# Fitting a minibinder to a Micrococcaceae ribonuclease regulator domain

An arginine on a helix of the target stands out at this site, offering a long, positively charged side chain and a backbone within reach of a binder loop. Nearby are a second arginine, strands bearing aromatic and acidic residues, and a hydrophobic helical patch. The target is a Regulator of ribonuclease activity B domain-containing protein from Micrococcaceae, possibly just one domain of it, and the binder has 68 residues.

Target sequence: MTLETELGRLRRSLNDRAAMGEMLEAKREMEHFVSFTTLREATAACAHFERAGFSTDDSAGQDDEGRFPIRVYREQSMDAHSAEQSLRTVYDISGKHNGVYEDFGAVVVMPEGSRPPGFFSRLLGRETEDGENPWVQRSP

Starting binder: MSKLFKAIKKVRKEYKIDPSKETFIAITKNLAILSIPVENEEGEEVYRAVIIDISGDEPKVKEYLIPA

Predicted starting complex, target first:
Amino acid sequence: MTLETELGRLRRSLNDRAAMGEMLEAKREMEHFVSFTTLREATAACAHFERAGFSTDDSAGQDDEGRFPIRVYREQSMDAHSAEQSLRTVYDISGKHNGVYEDFGAVVVMPEGSRPPGFFSRLLGRETEDGENPWVQRSP
Amino acid sequence: MSKLFKAIKKVRKEYKIDPSKETFIAITKNLAILSIPVENEEGEEVYRAVIIDISGDEPKVKEYLIPA
């Protein structure tokens, strides 16, 4: 996928998170999922990600397609500037090592006692009827 | 991580999800939510939300149609 396609996916996610009342300024772990053709490229990329201020997780080893998936993450806010900068950096480093940017993720952080509105409120609210909502982290 | 990642890719293929149409992506250690706008049998726009849970031995995939 192109950088512009990935940024588009991120912006839509952030817009939805903001609309549901998420505290985008709160720190949480933002994760990026990338993959490489060879172990040598994955190893070099991990060192580069770490110099750029990210943590890496290569524990999956080689996947069924013969690729080397890496989870790249750090604690940060999810305001548009911070999240887009993070994605651009990981995308650029991945490309320098002939990797592919696959996906991103982060938990939803809501104010204490709040509920997401609209579509997400209905989905997330149903999950909380069991006493827990794994999608929502509360900021102190 | 590879297990959740494979499950997400499989779901996107199975549900023919166009990345340009996804409206929400939440990915945690063992859970993902993917959603797209779709049209129900009455012609109304609703969301198809696909929840992927890999915490057990087999990936669990649940699909919901959620009103706008």

Every structure here is a model of the two proteins together, and every binding outcome is a prediction from such models, with nothing measured.

At the start, binder F5 rests against target F33, E102 and D103, and the loop carrying binder P19 and E22 meets target R9 and R12. Each trial makes substitutions in the working design, the best binder so far, and is compared with it.

## Trial 1: P19S, K21H, A32M

With P19S, K21H and A32M, the binder is predicted to bind worse. In the starting design, loop residue P19 packs against target M1 and hydrogen-bonds through its backbone to target R12, while binder K21 and A32 only graze the target. Serine may loosen a loop that proline holds stiff, but the variant has no reliable pose in which to check this. The starting design stays.

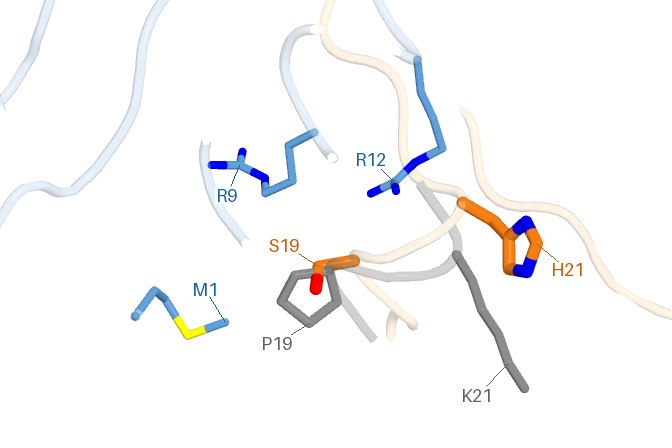
P19S and K21H overlaid on the earlier pose near target M1, R9 and R12, with old side chains gray, new ones orange and target residues blue. The close-ups each come from a single predicted structure, whose polar contacts are dashed; the discussion ignores those that don't recur across predictions.

## Trial 2: P19Q, T23V

P19Q and T23V together are predicted to strengthen binding greatly. Binder Q19 keeps the contact with target M1, adds packing and a backbone hydrogen bond to target R9, and hydrogen-bonds to the backbone of target E102. On the first strand, V23 settles against target R12 and D16, which threonine only brushed.

Glutamine's long polar arm and valine's extra nonpolar surface could both contribute. Binder M1 also gains packing, although binder K9 loses its salt bridge to target E65. This becomes the working design.

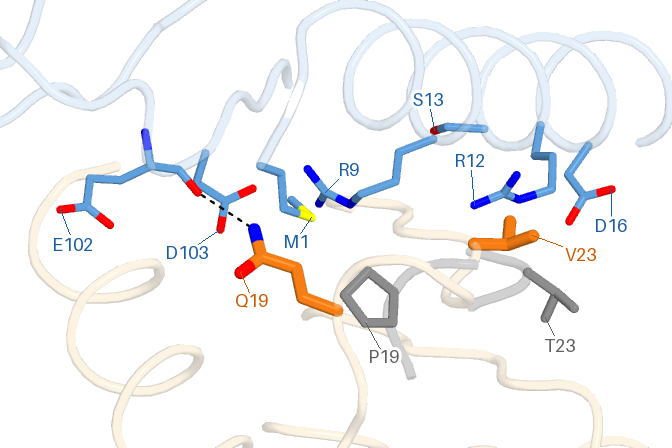
P19Q and T23V beside target M1, R9, R12, D16 and E102.

## Trial 3: F5K, V23Q, I33L

The combination F5K, V23Q and I33L is predicted to bind much worse, and its placement is uncertain. Binder F5, on the helix, lies against target F33, D103, F104 and G105. Lysine lacks the flat ring that probably suits this surface. Binder V23 and I33, the latter against target F120, also lose the beta branching that favors strands. None is kept.

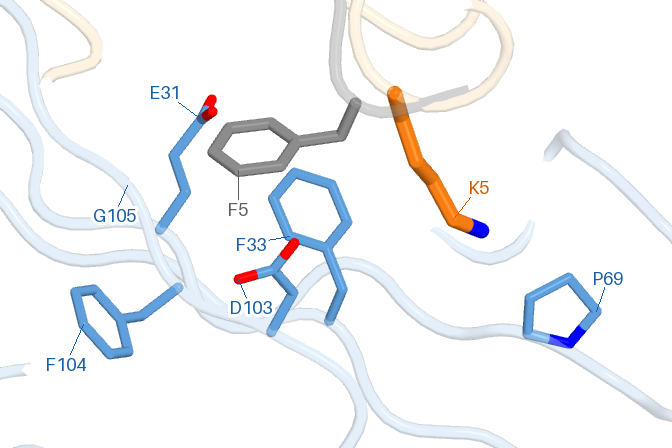
F5K overlaid on the earlier pose near target F33, D103, F104 and G105.

## Trial 4: K29H, D53H, Y64Q

K29H, D53H and Y64Q are predicted to weaken binding sharply, leaving no dependable model of the complex. Binder K29 and D53 have little or no contact beforehand, whereas Y64, on the fourth strand, packs against target L123 and hydrogen-bonds to target E127. Losing that ring is a plausible cause, and the working design stands.

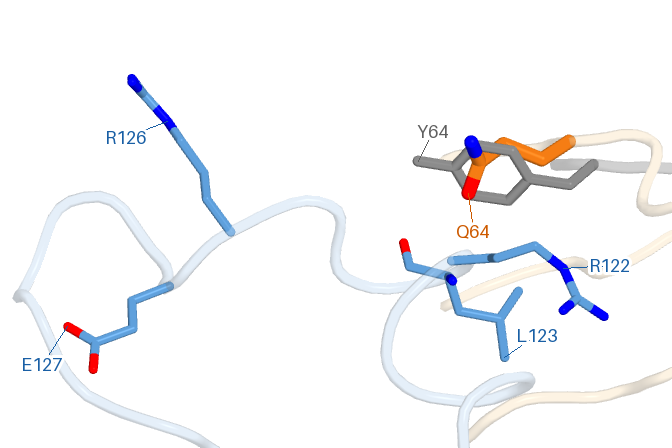
Y64Q near target R122, L123, R126 and E127.

## Trial 5: M1N, I27W, T28N

A binder carrying M1N, I27W and T28N is predicted to bind worse. Binder N1 retains the backbone hydrogen bond to target E31 but gives up methionine's packing. W27 reaches target F33, F104 and G105, where isoleucine only skimmed target V108, and N28 meets target P134 and W135.

The pose shifts, however, and binder F5 leaves target F104 and G105. The tryptophan may be competing for the same surface. Despite its new contacts, the variant is dropped.

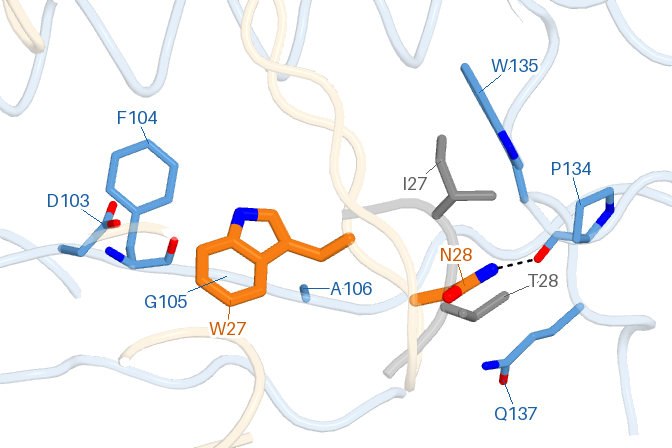
I27W and T28N near target F104, G105, P134 and W135, with the old binder overlaid on the new pose.

## Trial 6: Q19W, L31K, K60Y

After Q19W, L31K and K60Y, the design is predicted to bind far worse and cannot be placed with confidence. Binder L31 and K60 have no stable contacts to lose. Q19 does, and a bulky indole probably cannot copy its amide's reach to the backbone of target E102. The working design is unchanged.

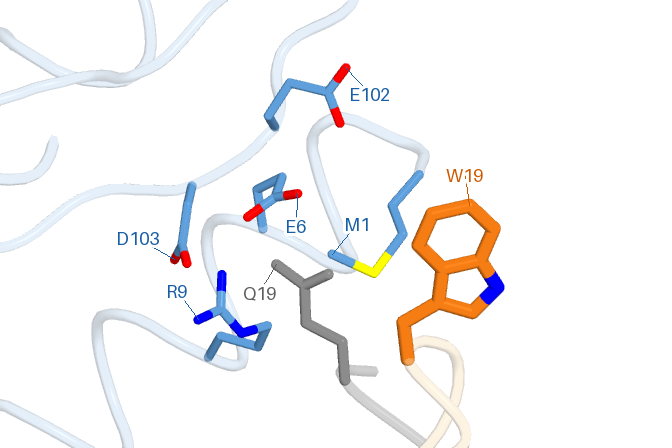
Q19W overlaid on the earlier pose near target M1, R9 and E102.

## Trial 7: N30E, I33V

The pair N30E and I33V is predicted to weaken binding substantially. Binder I33, on the second strand, touches target F120, and the shorter valine might fall short of that ring. Loop residue N30 has no lasting contact, but glutamate adds a charge there. With no trustworthy pose, the cause stays open, and both are discarded.

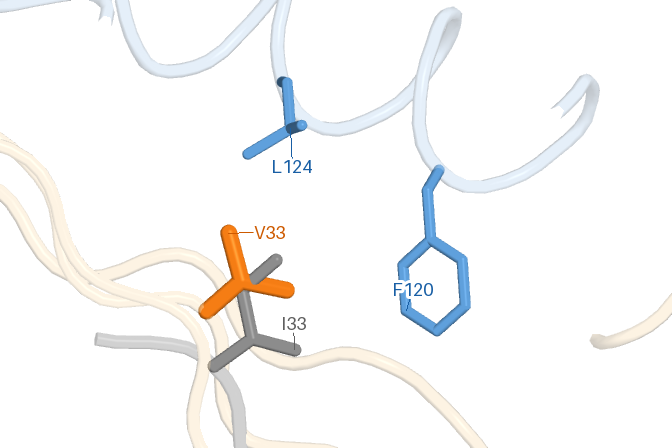
I33V overlaid on the earlier pose beside target F120 and L124.

## Trial 8: F5R, I8F, Y64W

F5R, I8F and Y64W give a design predicted to bind much worse, with an unresolved pose. As in trial 3, a positive side chain replaces binder F5, and the nearby target D103 does not appear to rescue it. Binder I8 only grazes that aspartate, while W64 lacks the tyrosine hydroxyl available to target E127. Nothing carries forward.

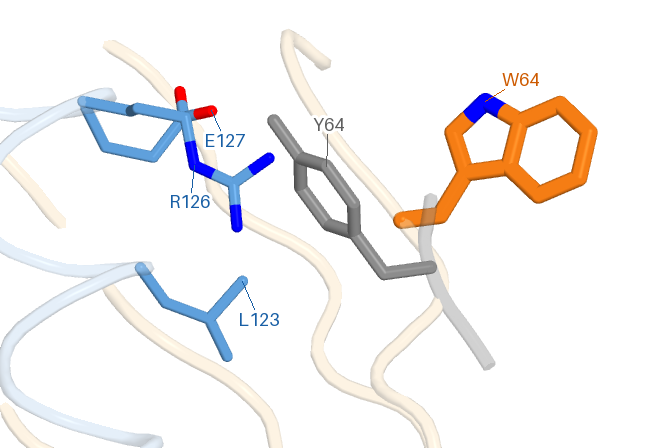
Y64W overlaid on the earlier pose near target L123, R126 and E127.

## Trial 9: M1Y, K6E, Y64F

Taken together, M1Y, K6E and Y64F are predicted to weaken binding considerably. In a shifted pose, binder Y1 contacts target E31 and R71 but abandons target G105, A106 and V107. F64 holds neither target L123 nor E127, and binder position 6 stays out of contact. The missing hydroxyl could matter, though the shift may equally begin at position 1. The set is rejected.

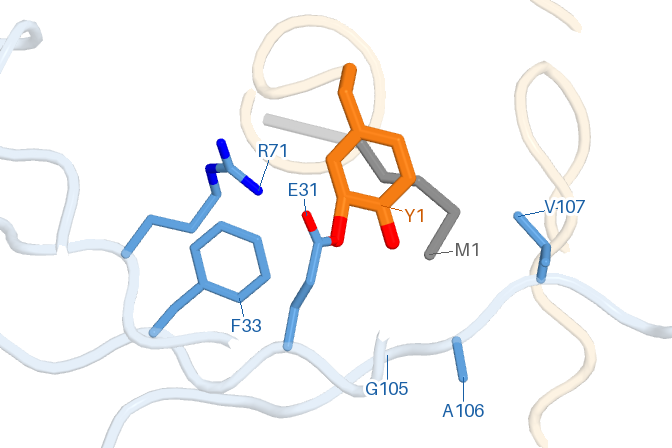
M1Y among target E31, R71, G105, A106 and V107.

## Trial 10: E22D, A26P, I66V

With E22D, A26P and I66V, the binder is predicted to bind far better. Binder D22 keeps the salt bridge to target R9 and the backbone hydrogen bond to target R12, but no longer sits close to negatively charged target D103. The shorter acid may preserve the attraction while easing repulsion.

On the first strand, P26 adds packing against target A106 and V107 and retains the backbone pairing with target V108, since proline can still accept a hydrogen bond through its carbonyl. As the pose adjusts, binder I27 packs against target V108, and position 66 moves from target F119 to L124. All three enter the working design, with their separate shares unknown.

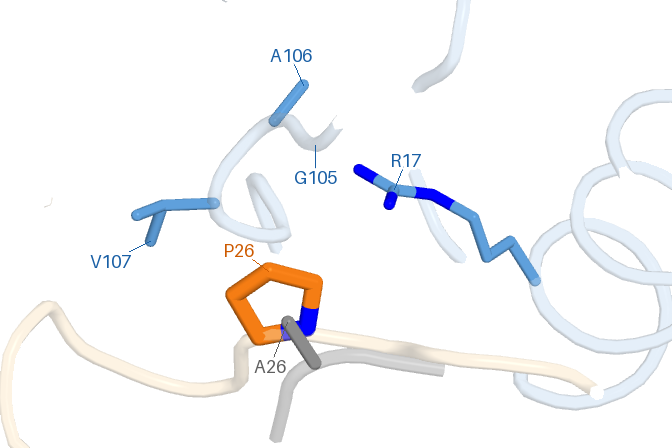
A26P beside target R17, G105, A106 and V107.

## Trial 11: Q19P, D22E, V66I

Restoring three starting residues through Q19P, D22E and V66I is predicted to weaken binding severely. No reliable pose emerges. The reversal removes the binder's amide near target E102, lengthens the acid near target D103 and enlarges the residue against target L124. Binder V23 and P26 evidently cannot sustain the predicted gains by themselves, so Q19, D22 and V66 stay.

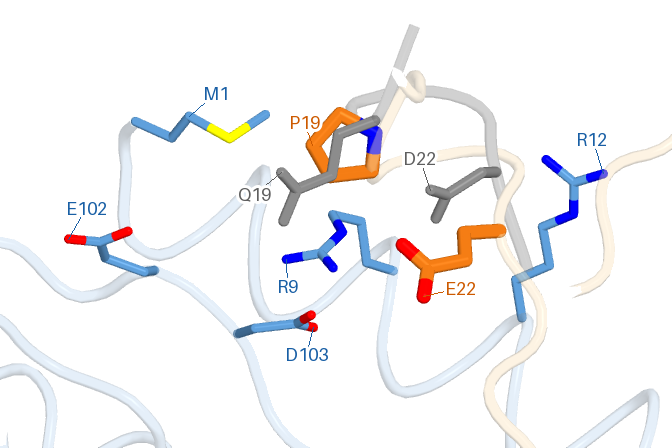
Q19P and D22E near target M1, R9, R12, E102 and D103.

## Trial 12: P26M, K29W

The P26M and K29W variant is predicted to bind far worse, without a convincing placement. Flexible methionine replaces the compact ring against target A106 and V107, which may unsettle the backbone pairing with target V108. Tryptophan also adds bulk in a loop where binder K29 only brushes target V107. Neither is adopted.

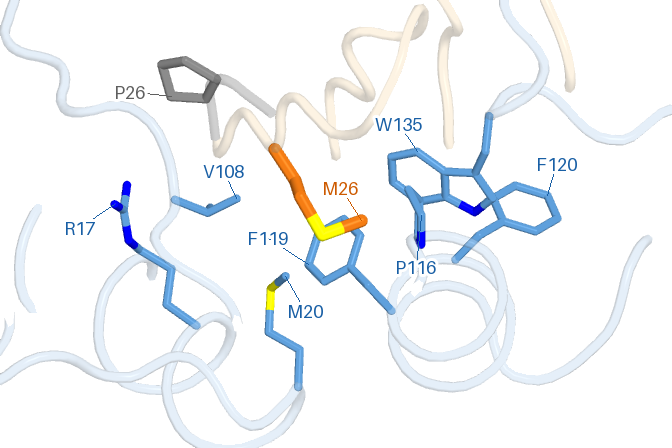
P26M overlaid on the earlier pose near target R17, M20 and V108.

## Trial 13: R12Y, I27Y

R12Y and I27Y are predicted to weaken binding markedly. Binder Y12, on the helix, escapes the like charge of target R9 and hydrogen-bonds to it, but forfeits the salt bridge to target D103. Y27 keeps target V108 and gains M20 while losing target F119 and W135.

The pose moves, and binder D22 loses its links to target R9 and R12. Removing one repulsion seems not to repay the lost charge pairs. The working design remains.

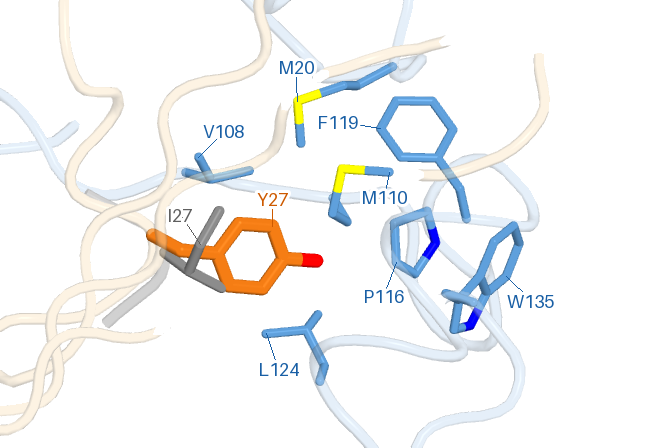
I27Y among target M20, V108, F119 and W135.

## Trial 14: M1N, S55K, K62M

With M1N, S55K and K62M, predicted binding is essentially unchanged. Binder N1 again keeps the backbone hydrogen bond to target E31 and sheds the packing. In the shifted pose, M62 gains contact with target E127, while position 55 stays clear. Either methionine's packing at position 1 is dispensable or the other changes offset its loss. The variant is not taken forward.

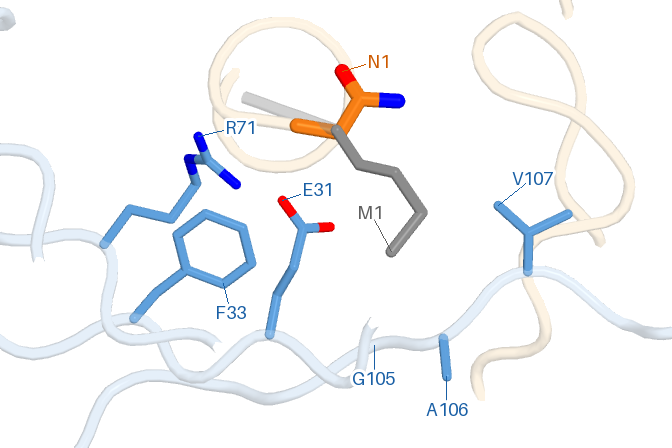
M1N near target E31, G105, A106 and V107.

## Trial 15: K16G, F24L, Y47I

The set K16G, F24L and Y47I is predicted to strengthen binding. Binder positions 16 and 47 make no persistent contact before or after, and L24, like phenylalanine, only skims target R9, S13, D103 and F104. The pose shifts and binder M1 leaves target G105. These contacts do not explain the gain, which might come from the binder's own fold. This becomes the working design.

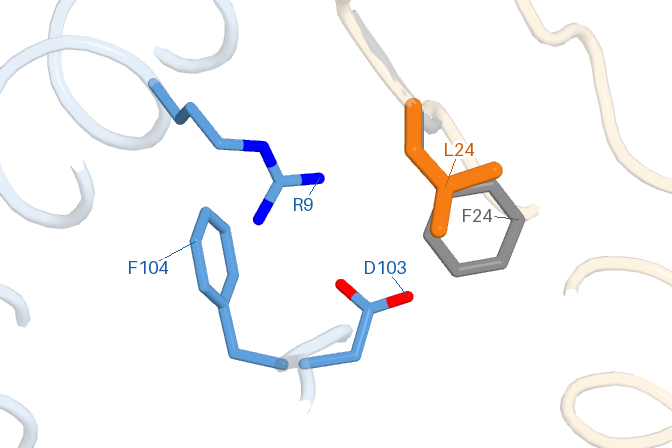
F24L near target R9, D103 and F104.

## Trial 16: D22P, Y64L

D22P with Y64L is predicted to bind much worse, and the pose becomes unreliable. Proline removes the charge that pairs with target R9 and constrains the loop beside target R12. Leucine replaces the ring resting on target L123. Either could be responsible, and both are set aside.

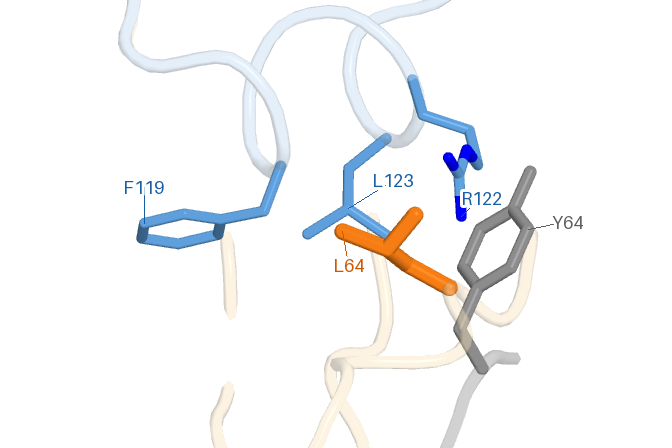
Y64L overlaid on the earlier pose near target F119, R122 and L123.

## Trial 17: L24Y, I25L, L31W

Introducing L24Y, I25L and L31W is predicted to weaken binding heavily. Binder Y24 now packs against target F104 and G105, W31 reaches target W135, and L25 keeps isoleucine's contact with target R17. Meanwhile the pose shifts, binder F5 loses target F104 and G105, and binder M1 loses its hydrogen bond to target E31. As in trial 5, a new ring appears to displace F5. The variant is not kept.

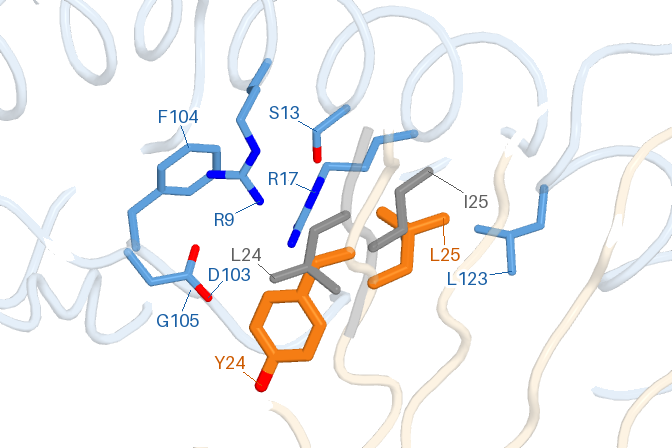
L24Y and I25L near target R17, F104 and G105.

## Trial 18: F5Y, S20P, S55V

A design with F5Y, S20P and S55V is predicted to bind far worse. Binder Y5 keeps target F33 and hydrogen-bonds to target E102, but no longer packs against target D103, F104 or G105. Its hydroxyl may draw the ring out of place. Binder P20 retains the backbone bond to target R12 and adds target T5, while V55 stays out of contact. Binder M1 also loses its bond to target E31. The working design holds.

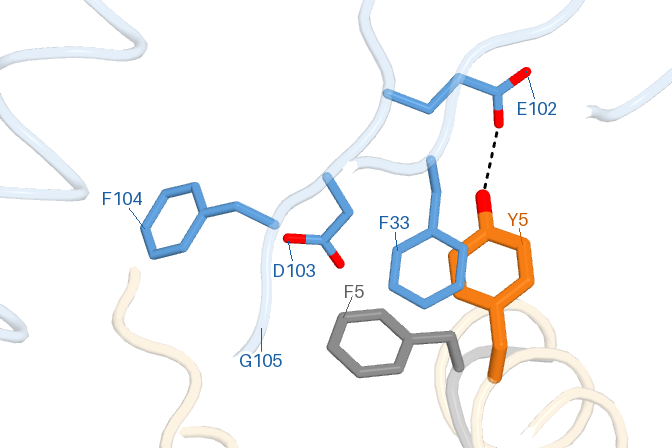
F5Y beside target F33, E102, D103, F104 and G105.

## The final design

The best design comes from trial 15 and carries K16G, P19Q, E22D, T23V, F24L, A26P, Y47I and I66V. It is predicted to bind far better than the start, with a confidently modeled interface.

Final binder: MSKLFKAIKKVRKEYGIDQSKDVLIPITKNLAILSIPVENEEGEEVIRAVIIDISGDEPKVKEYLVPA

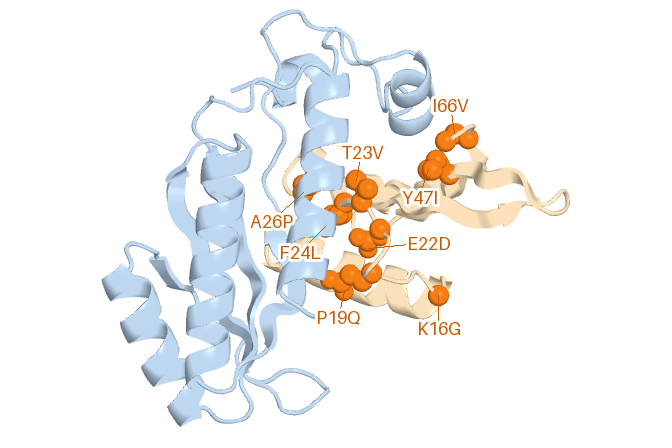
The final complex, with the target pale blue, the binder pale orange and side chains that differ from the start as orange spheres.

## What this target wants

Because substitutions come in groups, each preference is an inference. The predictions favor phenylalanine at binder position 5, spanning target F33 and D103 to G105. Around target R9 and R12, they favor a long amide at binder position 19 that reaches the backbone of target E102, a short acid at 22 and valine at 23. Binder R12 supplies a positive partner for target D103.

Along the first strand, they favor compact nonpolar residues: binder L24, I25 against target R17, and P26 and I27 along target A106 to V108. Binder I33 and Y64 cover target F120 and L123, and every variant replacing either is predicted to bind much worse. At position 1, the backbone bond to target E31 may matter more than the side chain.

The predictions argue against charged or hydroxyl-bearing replacements for binder F5, bulky rings at binder positions 24 and 27, and giving up the salt bridges to target R9 and D103. New contacts are no sure benefit when they come at the cost of these.